# Side-chain substitutions in a nanobody designed against a thioesterase domain-containing protein

The target is a thioesterase domain-containing protein from Candidatus Marsarchaeota group 1, or possibly one domain of it: MGFKLEKFGEGEVELSFSFSERIARRGGIVHGGVVMYSLDSAAGLAVMSLNEGVDQLTIELKVNFLEPLKHSPFKAKGRVLRMGSATAVAEGEVIDAKGTLCAKALGTWFLVKKGLQTPSSSFNK

The starting nanobody is: EVQLVESGGGLVQTGDSLRLSCAASGSIPSNAIMAWFRQAPGKQRELVARVNSDGSTRYADFAKVRFTISRDTAKQTVYLQMSSLRPEDTAVYYCAVISIYGAYWGQGTQVTVSS

Structure prediction before any mutation:
């Protein structure tokens, strides 16, 4: 999908991506599913930058689509709002090249502790 | 699928140097970050250092002076050069590859620094 990780750490993430016909829907605007993916990725990675456990799972992601993504390139920004012992809350936003806020998200992640996975799982280790 | 294998750990004395290696098999996304984490007994896993896809690096405060991360893109390998080792550096050191698709972790290599 052409995402580039521009910033990662300290509960903050920035991804960049550009318009292409592969991510557009009929009418020539970026598909809402791609926008949701960018928000989940940016906010989820922001949680991951602070997560001391072995994995995390998205519980909920609420997205408001505010404006079409018109002016490429786009930025998806993630920011942790709260790190709890079992869950984390983070926000995301997508901004176009002119600074227009195109989408905003709020999500919750479950934080997987070491005792919840098997030693043989390389992805979750 | 990406698999990560760490090596270079061992038992050393205070003041010694060690170089950790992490070789990745399989395809790594071109925009991925490679990083080293460590976990001491009874403590939470913490970031040591990372190298971004553009080659820029970032270090935890405790590592800024004594540790150097580097990357060999052709070999898909990341290194952690550790110098002036102290007993508090005793930990299992884990390699990670981090991308928008998620994170892959190695099995870890033990570093033990005796006083």

The site combines target strand residues (Leu5 to Gly9, and Leu15), helical residues (Tyr37, Ser41, Leu45 and Met48 to Leu50) and loop residues such as Phe3 and Glu52. Both chains are numbered sequentially, without an antibody numbering scheme. All structures are generated by a model, and all effects on binding are predicted from them rather than measured.

Each mutant is compared with the parent sequence, the best design up to that point. The first parent is the starting nanobody, which the model cannot place reliably on the target.

## The three binding loops

In the binder's CDR2, Arg50Ile is predicted to be neutral, and the parent sequence stays. Neither the charged nor the hydrophobic side chain yields a dependable complex, so there are no contacts to compare.

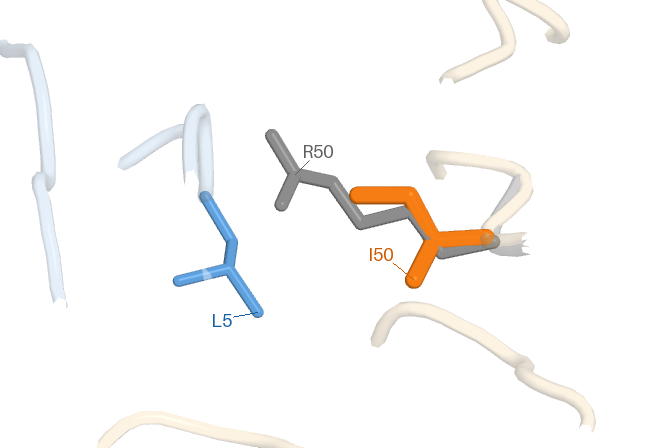
Arg50Ile near target Leu5, with the old binder laid onto the new pose, the old side chain gray, the new one orange and the target blue. Here and below, any dashes link polar atoms that lie close in one sampled model; the text counts only contacts that most of the models share.

With Ile33Glu in CDR1 and Ile100Val and Ala103Lys in CDR3, predicted affinity falls. The mutant adds two charges and shortens a hydrophobic side chain, but its placement is as uncertain as the parent's, leaving the cause unknown.

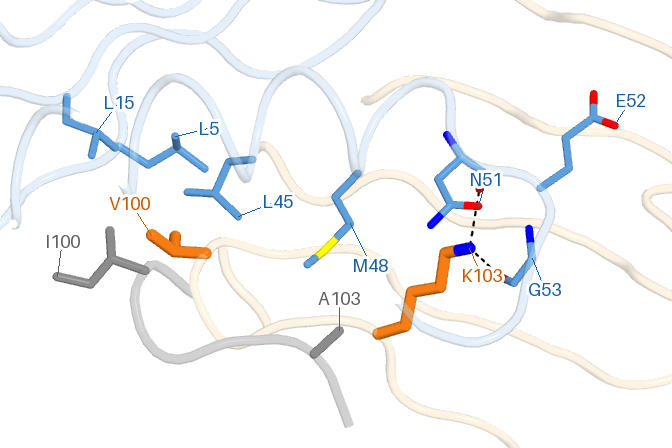
Ile100Val and Ala103Lys, with target residues including Leu15, Leu45, Met48 and Glu52.

The CDR3 combination Ile98Val, Tyr101Val and Ala103Gly is predicted to be beneficial and becomes the parent sequence. A defined complex emerges, with Val98 resting on a hydrophobic patch of target Leu5, Phe8, Leu45 and Met48. Val101 grazes target Tyr37 and Asn124, and Gly103 skims Met48 and Phe123. All three residues shrink, which may let the loop approach the surface, though this mutant cannot apportion the credit.

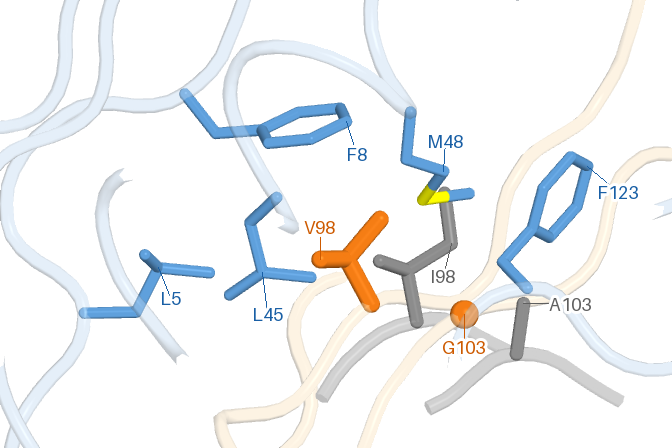
Ile98Val and Ala103Gly among target Leu5, Phe8, Leu45, Met48 and Phe123.

## The surface around target Phe8 and Leu45

Restoring isoleucine through Val98Ile makes the nanobody less likely to bind, by the model. Ile98 keeps target Phe8 and Met48 but loses Leu5 and Leu45. The extra carbon apparently spoils the seating of the side chain, which suggests that valine contributes to the preceding gain.

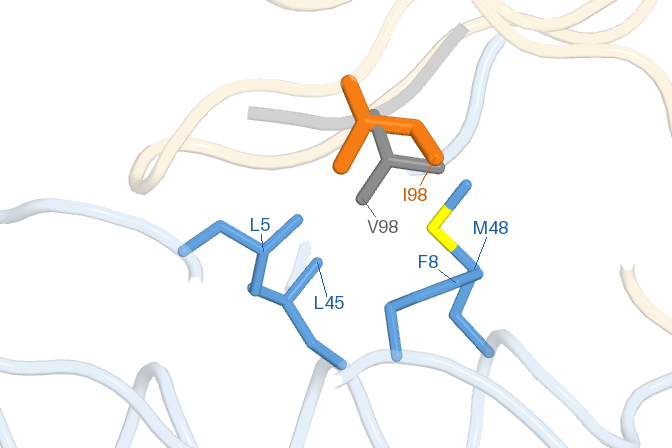
Val98Ile beside target Leu5, Phe8, Leu45 and Met48.

Together, Ile33Leu, Gly102Ala and Gly103Thr are predicted to be strongly deleterious. In the parent, Ile33 lies against target Leu5 and Phe8, while the glycines pass lightly over Leu45, Met48, Phe123 and Asn124. The mutant has no reliable placement. Glycine permits close approaches and unusual backbone angles, either of which the loop may need.

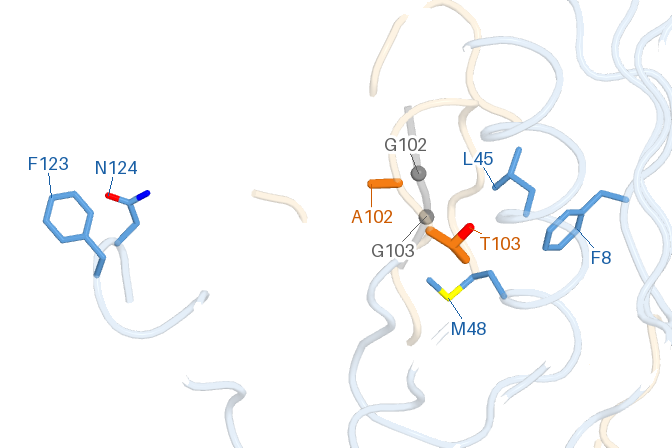
Gly102Ala and Gly103Thr, with target Phe8, Leu45, Met48, Phe123 and Asn124.

For the mutant carrying Arg50Tyr, Ile100Val and Gly103His, predicted affinity falls sharply. The parent's Arg50 hydrogen-bonds to the backbone of target Glu6, and its Ile100 sits among Phe3, Leu15, Tyr37 and Ser41, whereas the mutant forms no defined complex. Disturbing either contact, or putting a ring in place of Gly103, could be responsible.

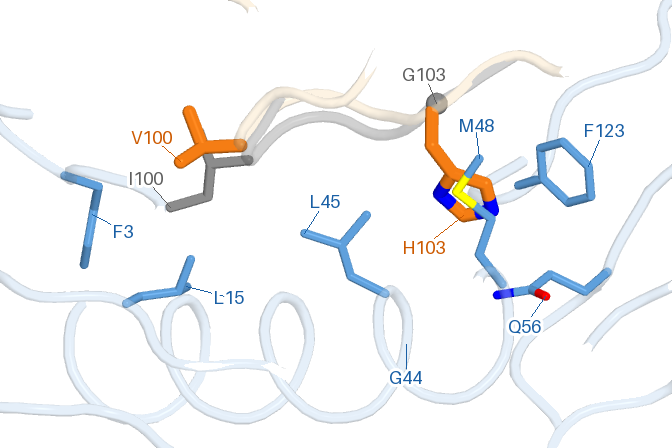
Ile100Val and Gly103His laid onto the parent's pose, near target Phe3, Leu15, Met48 and Phe123.

Alone, Ile33Leu leaves predicted affinity about unchanged and is not retained. Leucine keeps the contact with target Leu5 and gives up Phe8 at little apparent cost. This points to the glycine replacements as the likelier problem in the earlier mutant containing Leu33.

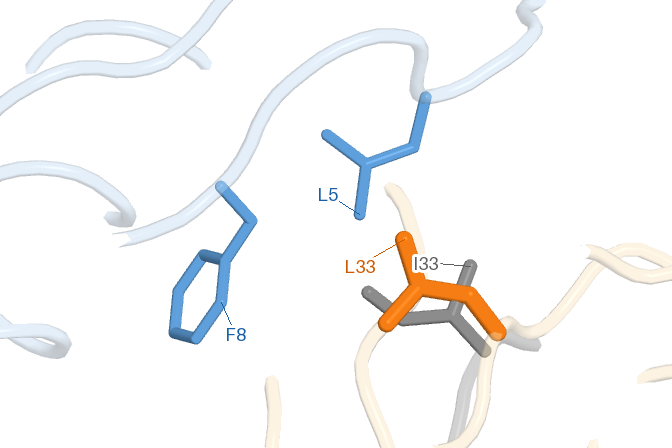
Ile33Leu next to target Leu5 and Phe8.

Gly102Asp is predicted to be highly deleterious. Gly102 only brushes target Leu45 and Asn124, yet with aspartate the model cannot settle on a complex. A carboxylate may be poorly accommodated beside leucine, or the loop may depend on glycine's flexibility.

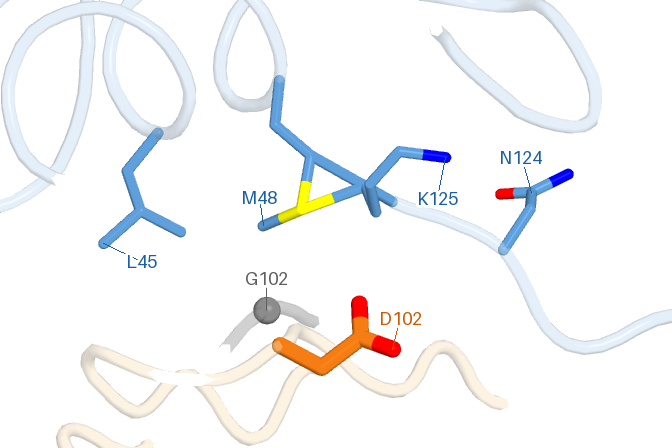
Gly102Asp, with target Leu45, Met48, Asn124 and Lys125.

Ser99Met lowers predicted affinity. Serine and methionine both make only glancing contact with target Leu45, so the longer hydrophobic side chain finds no extra packing. The contacts do not otherwise explain the decline.

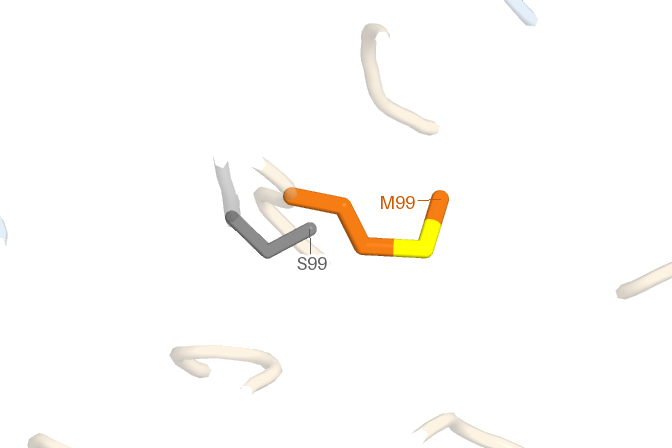
Ser99Met, with no target residue close enough to be drawn.

## CDR3 and the surface from target Phe3 to Ser41

With Ile100Asp, predicted affinity rises, and the mutant becomes the parent sequence. Isoleucine offers packing and a main-chain hydrogen bond to target Ser41. Aspartate keeps that bond and still lies against target Phe3 and Leu15. It adds hydrogen bonds to the backbone of Gly2 and Phe3, and engages Tyr37 through both its side chain and its main chain. These polar partners seem to suit a carboxylate well enough to outweigh binder Val98 losing its contact with target Met48.

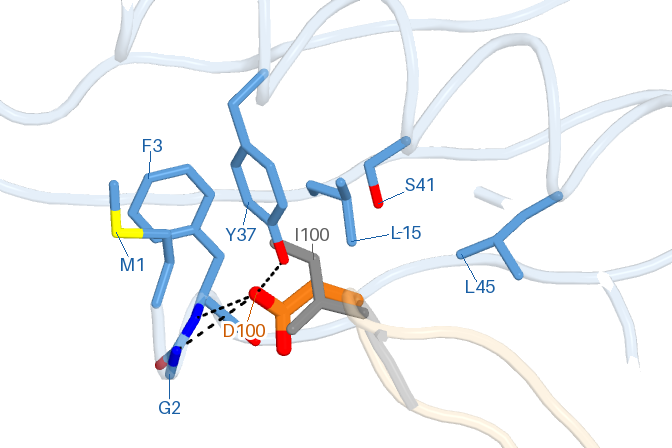
Ile100Asp among target Gly2, Phe3, Leu15, Tyr37 and Ser41.

The Val98Leu mutant is far less likely to bind, by the model. Valine fits against target Leu5, Phe8 and Leu45, whereas leucine leaves the complex unresolved. Leucine is longer and branches farther from the backbone, so hydrophobicity alone appears insufficient here.

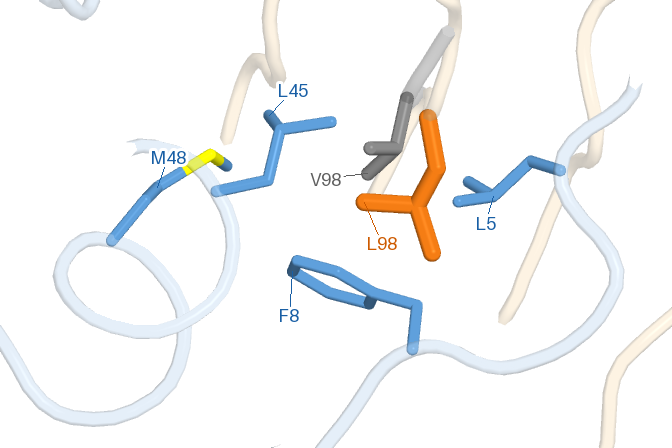
Val98Leu laid onto the parent's pose, beside target Leu5, Phe8, Leu45 and Met48.

Val101Tyr, a return to the starting residue, is predicted to be severely deleterious. Valine makes only marginal contact with target Met1, Tyr37 and Phe123, but the tyrosine mutant cannot be placed with confidence. The ring may be too bulky, and might likewise hinder the starting design.

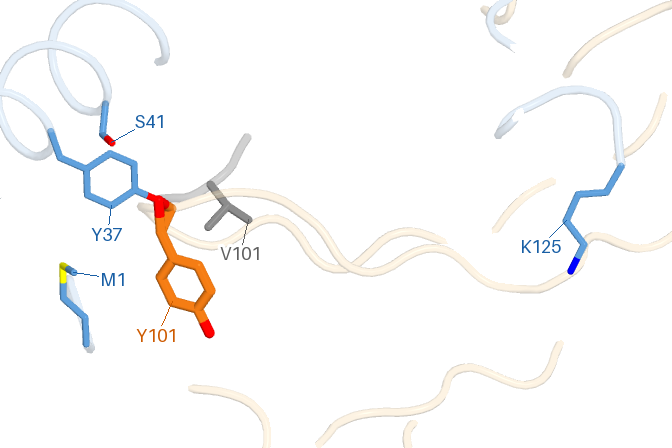
Val101Tyr, with target Met1, Tyr37, Ser41 and Lys125.

After Asp100Leu, predicted affinity falls steeply. Leucine still meets target Phe3 and Leu15, but the hydrogen bonds to Gly2, Phe3, Tyr37 and Ser41 disappear. A new main-chain bond to target Lys125 and renewed contact between binder Val98 and target Met48 do not compensate. This supports the inference that aspartate's advantage is polar.

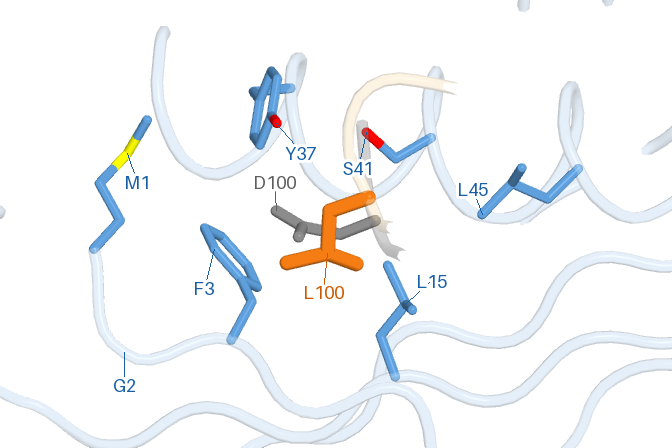
Asp100Leu among target Gly2, Phe3, Leu15, Tyr37 and Ser41.

Val98Trp makes binding much less likely, by the model. Valine's fit against target Leu5, Phe8 and Leu45 gives way to an uncertain arrangement. As with isoleucine and leucine, the patch seems to lack room for the larger side chain.

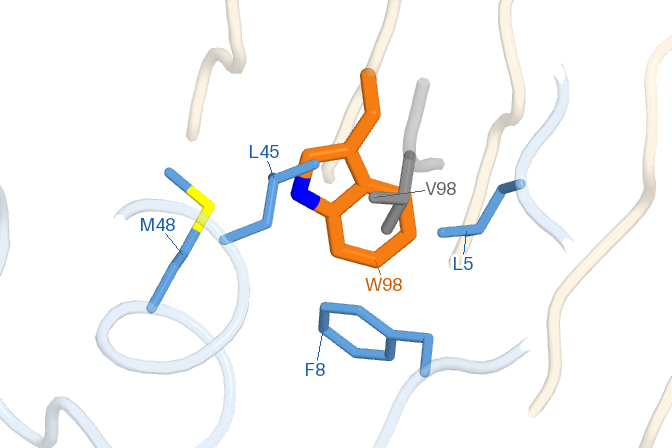
Val98Trp, with target Leu5, Phe8, Leu45 and Met48.

At the neighbouring position, Ser99Phe is predicted to be strongly deleterious. Serine sits at the fringe of target Leu5 and Leu45, and phenylalanine yields no trustworthy complex. As with methionine, added hydrophobic bulk does not help, perhaps because it disturbs the loop.

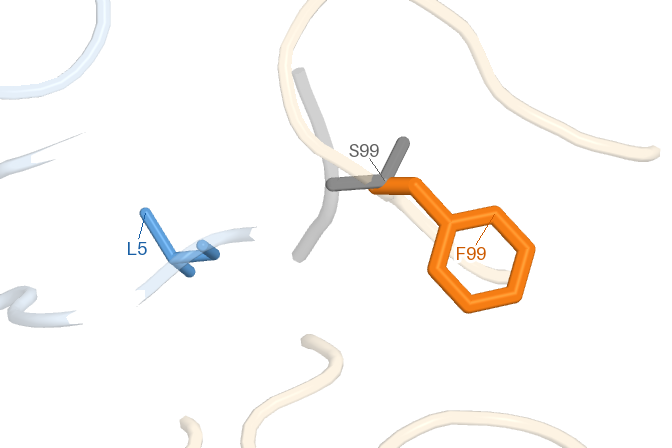
Ser99Phe near target Leu5.

Combining Asp100Arg, Val101Ser and Gly103Ala greatly lowers predicted affinity. The parent's hydrogen bonds at Asp100 and light contacts at Val101 and Gly103 are replaced by no dependable interface. A long cation in place of a short anion is a plausible cause, but its effect is not isolated.

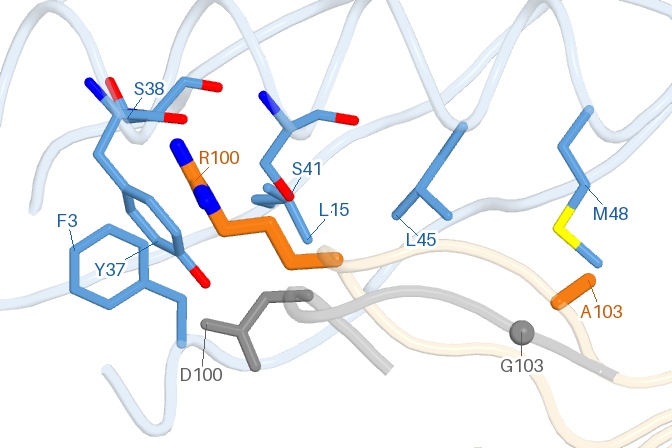
Asp100Arg and Gly103Ala laid onto the parent's pose, near target Phe3, Tyr37, Ser41 and Met48.

Ser99Gly brings a large fall in predicted affinity. Serine's faint contacts with target Leu5 and Leu45 do not explain why the complex becomes undefined. Since both larger and smaller replacements fare worse, serine may help maintain the shape of the loop.

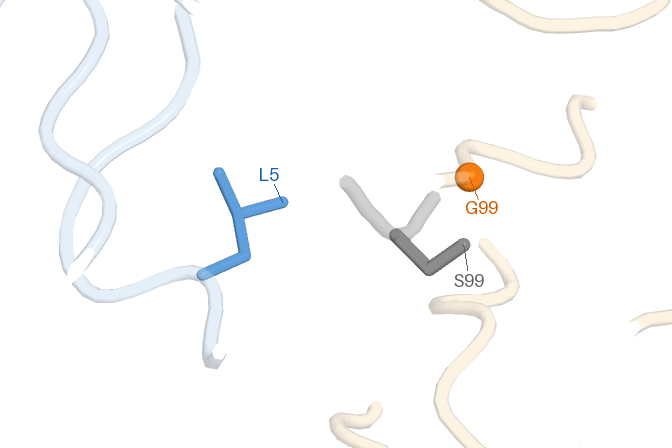
Ser99Gly near target Leu5.

The mutant with Val98Met, Val101Glu and Gly102Asp is far less likely to bind, by the model, and has no settled position. It lengthens the side chain facing target Leu5, Phe8 and Leu45, and puts acids where the parent grazes Tyr37, Leu45 and Phe123. Gly102Asp is damaging alone and could suffice, so the other two cannot be judged.

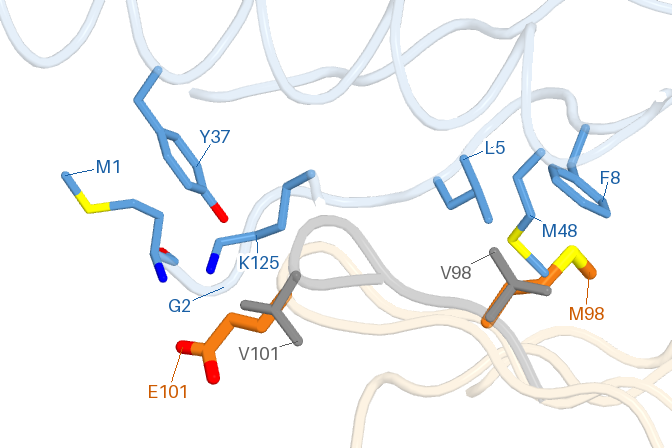
Val98Met and Val101Glu laid onto the parent's pose, near target Met1, Leu5, Phe8 and Tyr37.

## The base of CDR3

Tyr104Trp is predicted to be strongly beneficial and is carried forward. Tyrosine rests on target Ser122, whereas tryptophan only brushes Met48, so local packing does not explain the gain. The new contacts appear in CDR2: binder Arg50 hydrogen-bonds to the backbone of target Leu5, and binder Arg58 forms a salt bridge with Glu6 and a hydrogen bond to its backbone. The larger ring may shift the nanobody so that CDR2 meets the target strand more favorably.

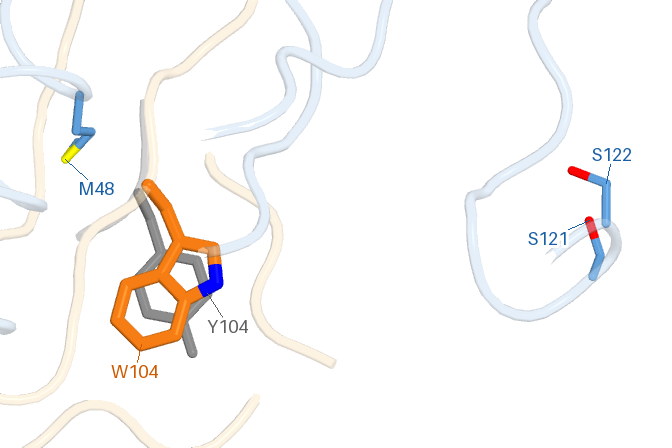
Tyr104Trp, with target Met48, Ser121 and Ser122.

## The interface as a whole

The best design carries Ile98Val, Ile100Asp, Tyr101Val, Ala103Gly and Tyr104Trp. Its interface is confidently modelled, and its predicted affinity is far above that of the starting nanobody.

Its sequence is: EVQLVESGGGLVQTGDSLRLSCAASGSIPSNAIMAWFRQAPGKQRELVARVNSDGSTRYADFAKVRFTISRDTAKQTVYLQMSSLRPEDTAVYYCAVVSDVGGWWGQGTQVTVSS

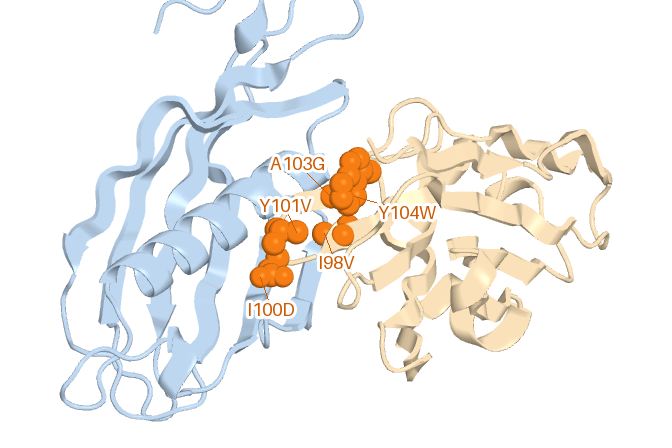
The final complex, with the target pale blue, the binder pale orange and side chains that differ from the start as orange spheres.

The predictions favor a closely fitted hydrophobic centre. Binder Val98 covers target Leu5, Phe8 and Leu45, and Ile33, where leucine is tolerated, adds contact with Leu5. The framework also takes part, although it is not varied here: binder Phe37 meets target Phe8 and Gly9, and Trp105 lies against Phe8, Met48 and Ser49 while hydrogen-bonding to the Met48 backbone.

Around this centre, they favor polar partners. Binder Asp100 hydrogen-bonds to target Tyr37 and Ser41 and rests against Phe3 and Leu15, although its bonds to the Gly2 and Phe3 backbone are absent from the final model. Binder Asn31 bonds to the Phe3 backbone, Gln39 to target Glu52, and Arg50 and Arg58 to the strand at Leu5 and Glu6.

Within CDR3, the predictions favor valine at 98, serine at 99, aspartate at 100, a compact valine at 101, glycines at 102 and 103, and tryptophan at 104, with the evidence for Gly103 coming only from combined substitutions. They disfavor enlarging Val98, replacing Ser99 with either hydrophobic bulk or glycine, making position 100 nonpolar, restoring tyrosine at 101 and placing an acid at 102.